Side-chain changes in a minibinder against protein-glutamate methylesterase

The target was protein-glutamate methylesterase from Methanosarcinales.

Target sequence: MNSLIVIGASTGGPEALAAVLCRLPEDFSVPIVVVQHILPDFTGTFAKRLDKKGNLVVREGKQGDILRPGHVYIAPSGKHLVFKHGKIDLDDGACVNFSKPSVDVTLKSAARLFRKNAIGIILTGLGSDGTVGAKAIKNVKGITIAQDKRTSVIFDMPGNAIGSGNIDYVLAVEDIADKIMELVKGR

Starting binder sequence: DDDDKDDAVFDAQFNFLKALEILFHKKGFSEKKVREVAEAIFEKFKDDEEFLKVFSEEGFSSEILRMQ

Computed backbone of the complex, before any changes:
């Protein structure tokens, strides 16, 4: 039984993602997918920066990538990241919530494939991307975390997800890594 | 070199967009408008050396906007 963590972010996301991901140990056992709203041509640079800062292997997600423990896959700008046959599938559909990649698209796909073993995390950002996806995770008995107001740069994405009633844990950004490690222990 | 330039452009993108998105959000602009305006301005200035220098400095723009 395999677990997956999907993390969504927008405004202020790079700092929040670093705070969460860089605290995870190199032997962390669950693959992570990141959807950060980002301008074209910068996904590779973002992945390199996170790869240098922390203990995990951070790469831009590619068509057909197998989800590996200790790995973080950054959804490439201009594509939606979904899961097909247990692998990353890049989809060139329309924008969702004014964004491509969209957190909702990836979370819905994670819920369908990983069911109760999906963990959705909504960090700081403008808009409501992630709210529908958090509901999809809860509908399959997955676990959802949102960044709290105090540590959010813009408390829209987490605030909207919290307001929908589909968030299990509301945490300061500095506490999210410890919660993740607790939740995946023994998995 | 190219890695240093890519890092500066990355930092400027996120610092500039963060600063404008915070400011416009405080003014009540819609998400769509905030994103469109911030991205258009960034595209216009992304190759300007002074713009990159100012906005690639860690924390500068977001701290100033928070104090306002």
């Amino acid at each position: 039984m395999n677990s997956l963590i999907v993390i969504g972010a927008s405004t202020g996301g790079p700092e929040a993602l670093a705070a969460v991901l860089c605290r995870l140990p190199e032997d962390f056992s669950v693959p992570i997918v990141v959807v950060q709203h980002i301008l074209p041509d910068f996904t590779g640079t973002f992945a390199k920066r996170l790869d240098k800062k922390g203990n995990l292997v951070v790469r831009e997600g590619k068509q057909g990538d197998i989800l590996r423990p200790g790995h973080v896959y950054i959804a490439p700008s201009g594509k939606h990241l979904v899961f097909k046959h247990g692998k990353i599938d890049l989809d060139d559909g329309a924008c969702v919530n004014f964004s491509k990649p969209s957190v909702d698209v990836t979370l819905k796909s994670a819920a369908r494939l990983f069911r109760k073993n999906a963990i959705g995390i909504i960090l700081t950002g403008l808009g409501s991307d992630g709210t529908v996806g958090a509901k999809a995770i809860k509908n399959v008995k997955g676990i959802t975390i949102a960044q709290d107001k105090r540590t959010s740069v813009i408390f829209d994405m987490p605030g909207n997800a919290i307001g929908s009633g589909n968030i299990d844990y509301v945490l300061a950004v500095e506490d999210i890594a410890d919660k993740i490690m607790e939740l995946v222990k023994g998995r | 070199d190219d890695d240093d330039k890519d890092d500066a452009v990355f930092d400027a993108q996120f610092n500039f967009l963060k600063a404008l998105e915070i400011l416009f959000h405080k003014k009540g602009f819609s998400e769509k408008k905030v994103r469109e305006v911030a991205e258009a301005i960034f595209e216009k200035f992304k190759d300007d050396e002074e713009f990159l220098k100012v906005f690639s400095e860690e924390g500068f723009s977001s701290e100033i906007l928070r104090m306002q």

Nothing was measured in the laboratory: every structure and every effect described here was a computed prediction.

Design 1. The starting binder received Gln13→Met and Phe42→Trp, and predicted binding improved greatly. In helix 1, Met13 gave up glutamine's hydrogen bond to the backbone of target Leu39, but kept contact with target Leu39 and Phe42 and added Ile38. In helix 2, the larger ring of Trp42 reached the target's Phe42 as well as its Leu39. Fuller coverage of this nonpolar patch probably explained the gain. This design became the current lead.

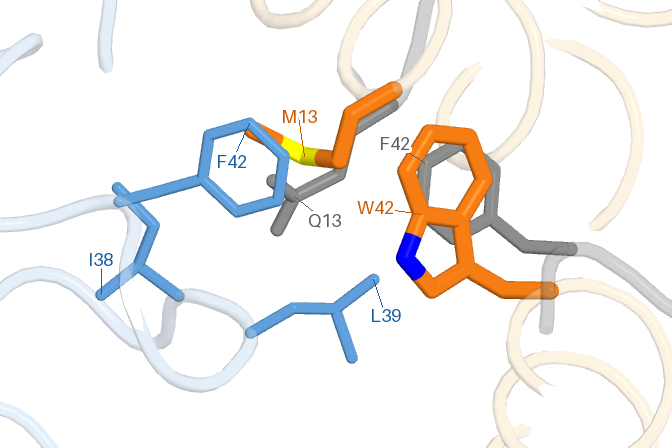
Gln13→Met and Phe42→Trp, with old side chains in gray, new ones in orange, and target Ile38, Leu39 and Phe42 in blue. Dashes in these pictures mark polar contacts in a single prediction; the discussion ignores those that don't recur across predictions.

Design 2. Predicted binding after Asp7→Trp and Glu31→Val was far weaker than in the current lead. Trp7 lay against target Arg49 but could not replace aspartate's salt bridge to it, while the shorter Val31 lost touch with target Phe98. Either loss could have contributed, and neither change was kept.

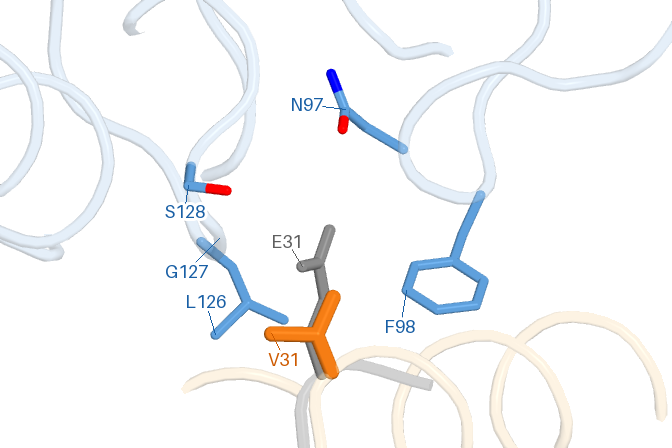
Glu31→Val beside target Phe98, Leu126 and Gly127.

Design 3. Relative to the current lead, Glu21→Met and Glu39→Phe weakened the modelled association. Met21 still touched target Thr11 but lost the hydrogen bond to it. The binder's Phe39 rested on target Leu39 and Pro40, where glutamate had only grazed the leucine. The extra nonpolar contact may have been too little to offset the lost bond, and the pair was dropped.

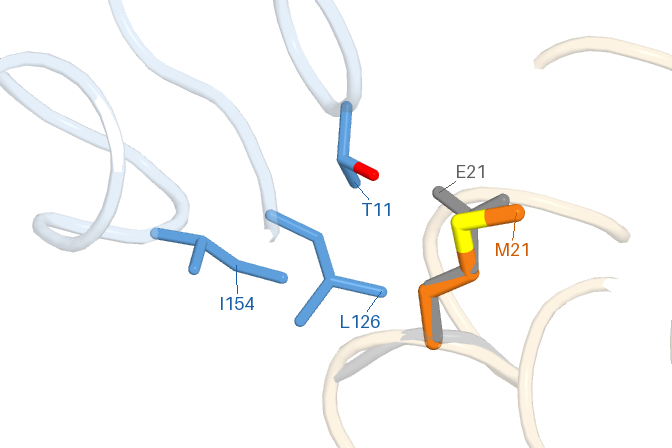
Glu21→Met beside target Thr11, Leu126 and Ile154.

Design 4. Following Asp7→Trp and Phe14→Tyr, the complex showed poorer computed binding than the current lead. Trp7 spread over target Thr45, Arg49 and Lys52 at the expense of its salt bridge, and Tyr14 gained a hydrogen bond to target Glu15. Nearby, binder Phe10 lost contact with target Arg49, as did binder Met13 with target Leu39. The losses apparently outweighed the gains, and the lead stood.

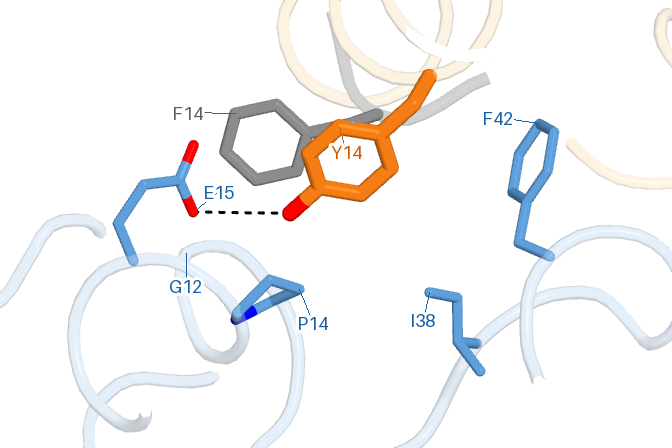
Phe14→Tyr with target Pro14, Glu15 and Ile38.

Design 5. Carrying Asp3→Tyr and Glu21→Leu, the binder was predicted to bind far less well than the current lead. Asp3 had formed a salt bridge with target Lys52, whereas tyrosine found no lasting partner. Leu21 touched target Thr11 but could not bond to its hydroxyl. Removing both polar links was the likely cost, and both changes were discarded.

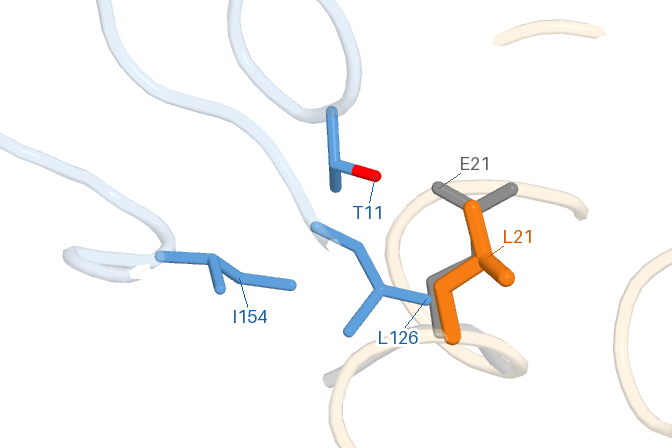
Glu21→Leu beside target Thr11, Leu126 and Ile154.

Design 6. The changes here were Asp7→Tyr and Met13→Phe, and predicted binding fell far below that of the current lead. Tyr7 traded the salt bridge for contact along the target helix at Thr45, Lys48, Arg49 and Lys52, and binder Asp3 lost its bridge to target Lys52 too. Phe13 missed target Ile38. The basic helix seemed to suit acids better than rings, although Phe13 may have shared the blame. The lead was retained.

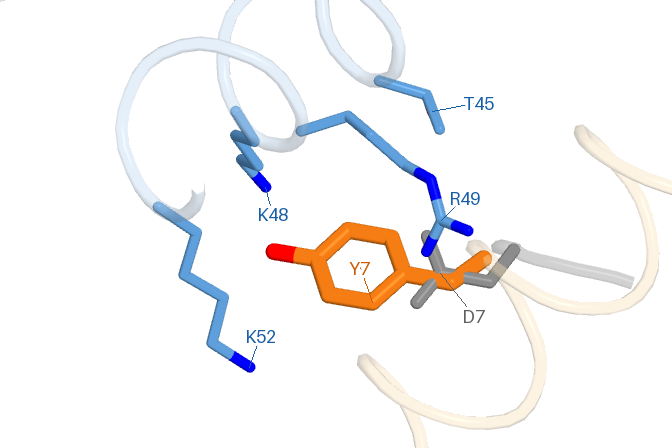
Asp7→Tyr with target Thr45, Lys48, Arg49 and Lys52.

Design 7. Computed binding after Glu31→Ala and Arg35→Lys was about the same as in the current lead, which stayed in place. Ala31 touched only target Leu126, releasing Phe98 and Gly127. Lys35 kept arginine's hydrogen bond to target His37 but lost those to target Ser10 and the Leu126 backbone. These lost contacts appeared to be dispensable.

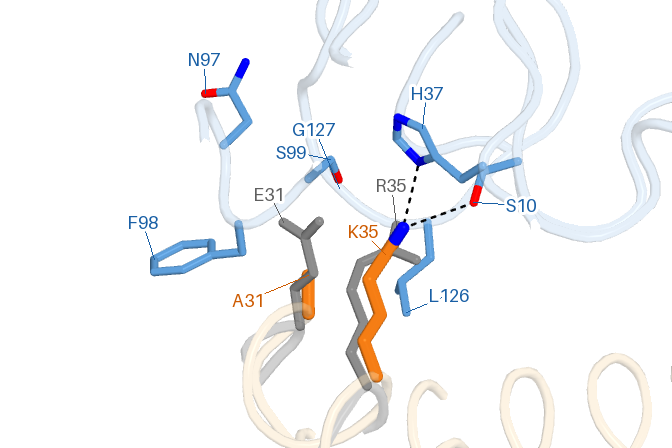
Glu31→Ala and Arg35→Lys with target Ser10, His37, Phe98 and Leu126.

Design 8. Compared with the current lead, Asp6→Glu and Lys18→Phe weakened the predicted association. Asp6 had scarcely reached the target, whereas the longer Glu6 formed a hydrogen bond to target Thr45 and a salt bridge with target Lys48. Phe18 settled against target Ser10, Thr11, Gly12 and Pro14, but forfeited lysine's salt bridge to target Glu15. That charge pair may have been worth more than the new contacts. Neither change went forward.

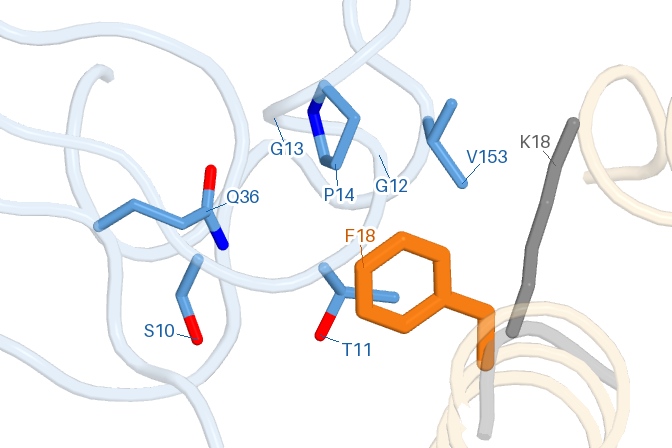
Lys18→Phe with target Ser10, Thr11, Gly12 and Pro14.

Design 9. Following Met13→Gln and Ile22→Val, the complex showed essentially unchanged predicted binding, and the current lead remained. Gln13 lost contact with target Ile38, while the smaller Val22 kept target Ile154 but lost Val153. Since restoring glutamine was tolerated, binder Trp42 seemed the likelier source of the gain in design 1, though it was never tested alone.

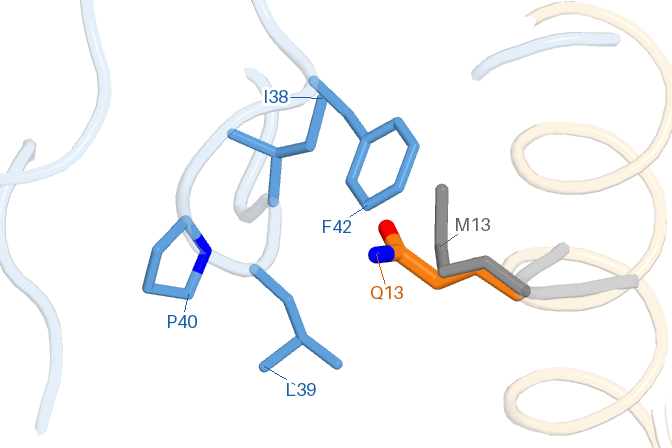
Met13→Gln beside target Ile38, Leu39 and Phe42.

Design 10. With Ile22→Val and Arg35→Lys, the binder was about level with the current lead in computed binding and did not replace it. Val22 again lost target Val153. Lys35 stayed against target Leu126 and exchanged arginine's hydrogen bonds for one to target Ser99, suggesting that the exact partner of this basic side chain mattered little.

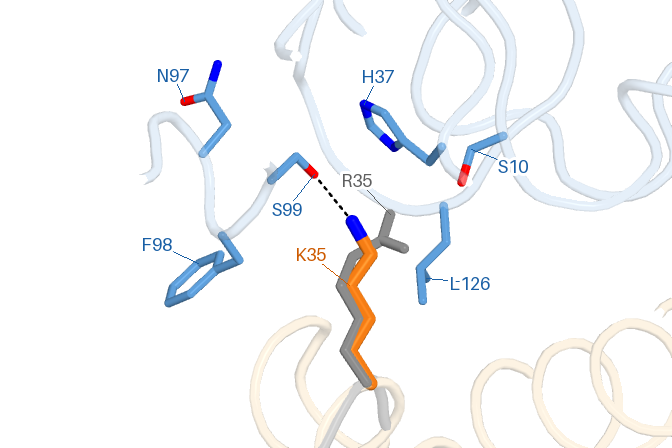
Arg35→Lys with target Ser10, His37, Ser99 and Leu126.

Design 11. Next came Glu21→Ser and Glu31→Leu, with which predicted binding worsened against the current lead. Ser21 preserved the hydrogen bond to target Thr11, and Leu31 kept target Phe98 and Leu126 but lost Gly127. Binder Arg35 exchanged its bonds to target Ser10 and Leu126 for one to Ser99. Similar losses had been tolerated before, so the contacts did not clearly explain the decline. The pair was set aside.

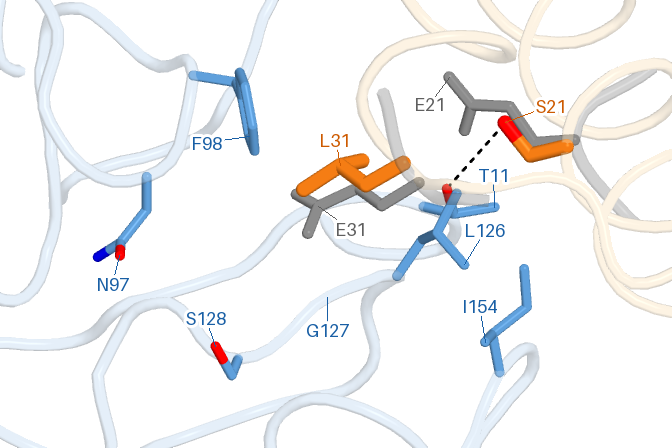
Glu21→Ser and Glu31→Leu with target Thr11, Phe98, Leu126 and Gly127.

Design 12. Modelled binding after Asp7→Ser and Glu21→Leu was much weaker than in the current lead. Ser7 offered target Arg49 a neutral hydrogen bond in place of a salt bridge, and Leu21 again lacked the bond to target Thr11. As in design 5, losing a charge pair together with that bond probably accounted for the fall. Neither change was retained.

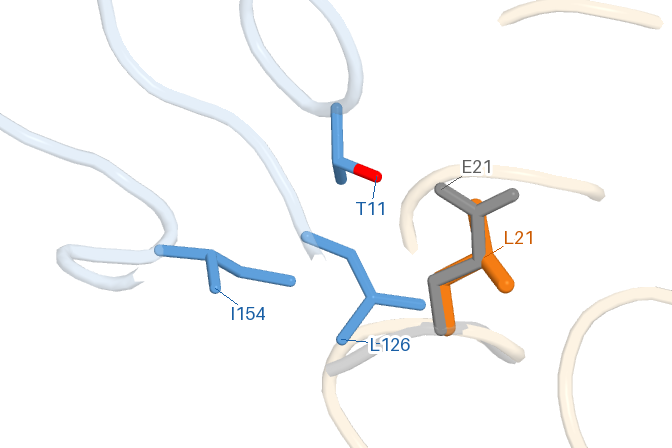
Glu21→Leu with target Thr11, Leu126 and Ile154.

Design 13. Relative to the current lead, Asp3→Glu and Ile22→His hardly altered the predicted association, so the lead stood. Glu3 maintained the salt bridge to target Lys52, suggesting that either acid could serve. His22 only brushed target Val153 and Ile154, where isoleucine had nestled, a further sign that this nonpolar contact contributed little.

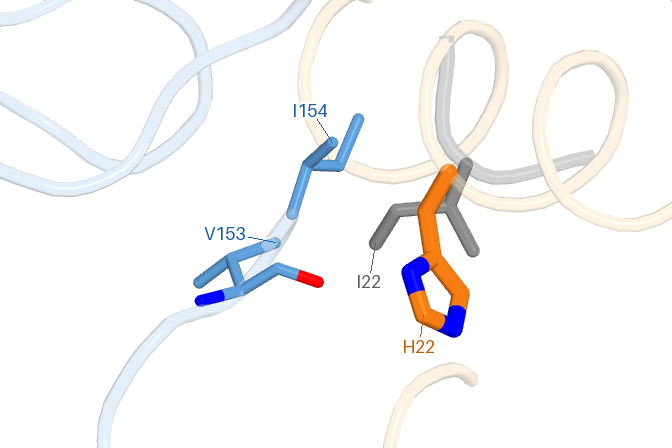
Ile22→His beside target Val153 and Ile154.

Design 14. Following Asp3→Glu and Glu21→Ile, the complex showed far poorer computed binding than the current lead. Glu3 still paired with target Lys52, while Ile21 touched target Thr11 without a hydrogen bond. Because Glu3 had been tolerated in design 13, the nonpolar residue at 21 was the probable cause. A new salt bridge from binder Lys46 to target Asp41 did not rescue the design, which was dropped.

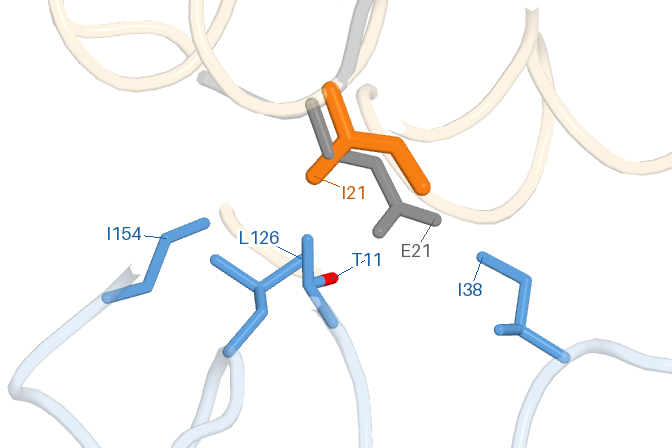
Glu21→Ile with target Thr11, Ile38, Leu126 and Ile154.

Design 15. Carrying Phe14→Glu and Arg35→Lys, the binder surpassed the current lead in predicted binding and took its place. Glu14 stayed against target Pro14 but no longer touched target Glu15, and Lys35 replaced arginine's contacts with a hydrogen bond to target Ser99. Binder Lys18 shifted from target Val153 to Gly12. Designs 7 and 10 had carried Lys35 without benefit, which pointed to Glu14 or the combination, but the contacts gave no clear reason for the gain.

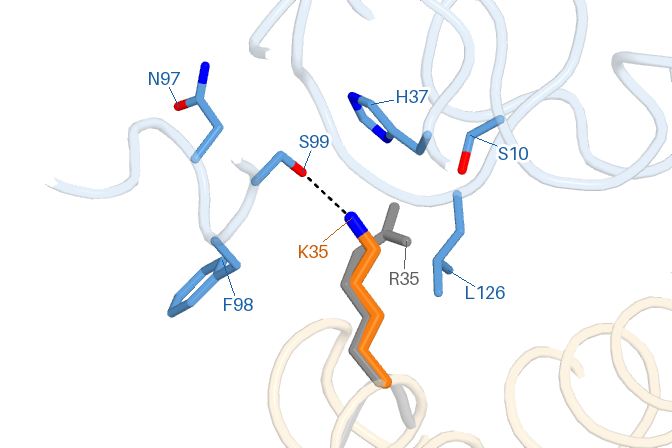
Arg35→Lys beside target His37, Phe98, Ser99 and Leu126.

Design 16. The changes were Asp7→Ala and Glu21→Asn, and predicted binding declined from that of the current lead. Ala7 kept a backbone hydrogen bond to target Arg49 but lost the salt bridge and side-chain contact. Asn21 retained the bond to target Thr11. Both changes removed a negative charge, either of which may have mattered, and neither was kept.

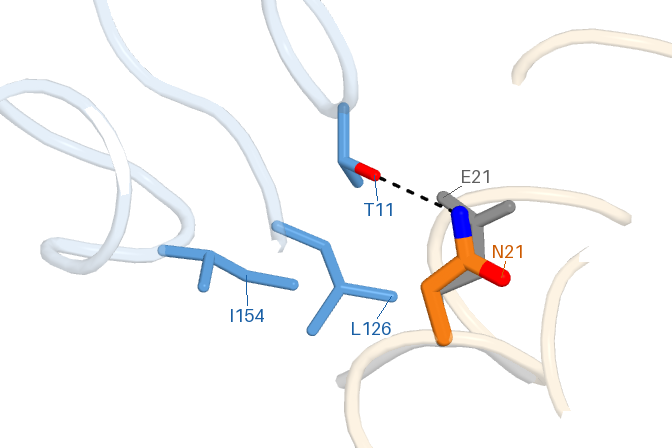
Glu21→Asn beside target Thr11, Leu126 and Ile154.

The best overall was design 15, which carried Gln13→Met, Phe14→Glu, Arg35→Lys and Phe42→Trp. It was predicted to bind far better than the starting binder, and its interface was modelled with confidence.

Final binder sequence: DDDDKDDAVFDAMENFLKALEILFHKKGFSEKKVKEVAEAIWEKFKDDEEFLKVFSEEGFSSEILRMQ

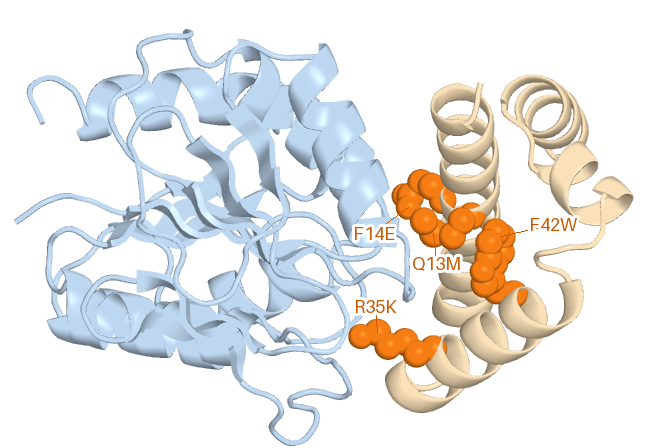
The whole final complex, with the target in pale blue, the binder in pale orange and the side chains that differ from the start as orange spheres.

The predictions favored nonpolar cover for the target's Ile38, Leu39 and Phe42, supplied by binder Val9, Phe10, Met13, Leu17 and Trp42, although glutamine also served at 13. Around that patch they favored complementary charges: acids at binder positions 3, 7 and 11 facing target Lys52 and Arg49, and binder Lys18 facing target Glu15. Binder position 21 was best left as glutamate, hydrogen-bonded to target Thr11, and binder Glu14 was favored together with Lys35. There was more latitude at binder position 22, which accepted valine or histidine, and at 31, which accepted alanine, though designs with valine or leucine there fared worse.

Above all, the predictions argued against replacing binder Asp7 or Glu21. Every design that did so lost ground, always in company with a second change, even when the new side chain touched more of the target or kept a hydrogen bond.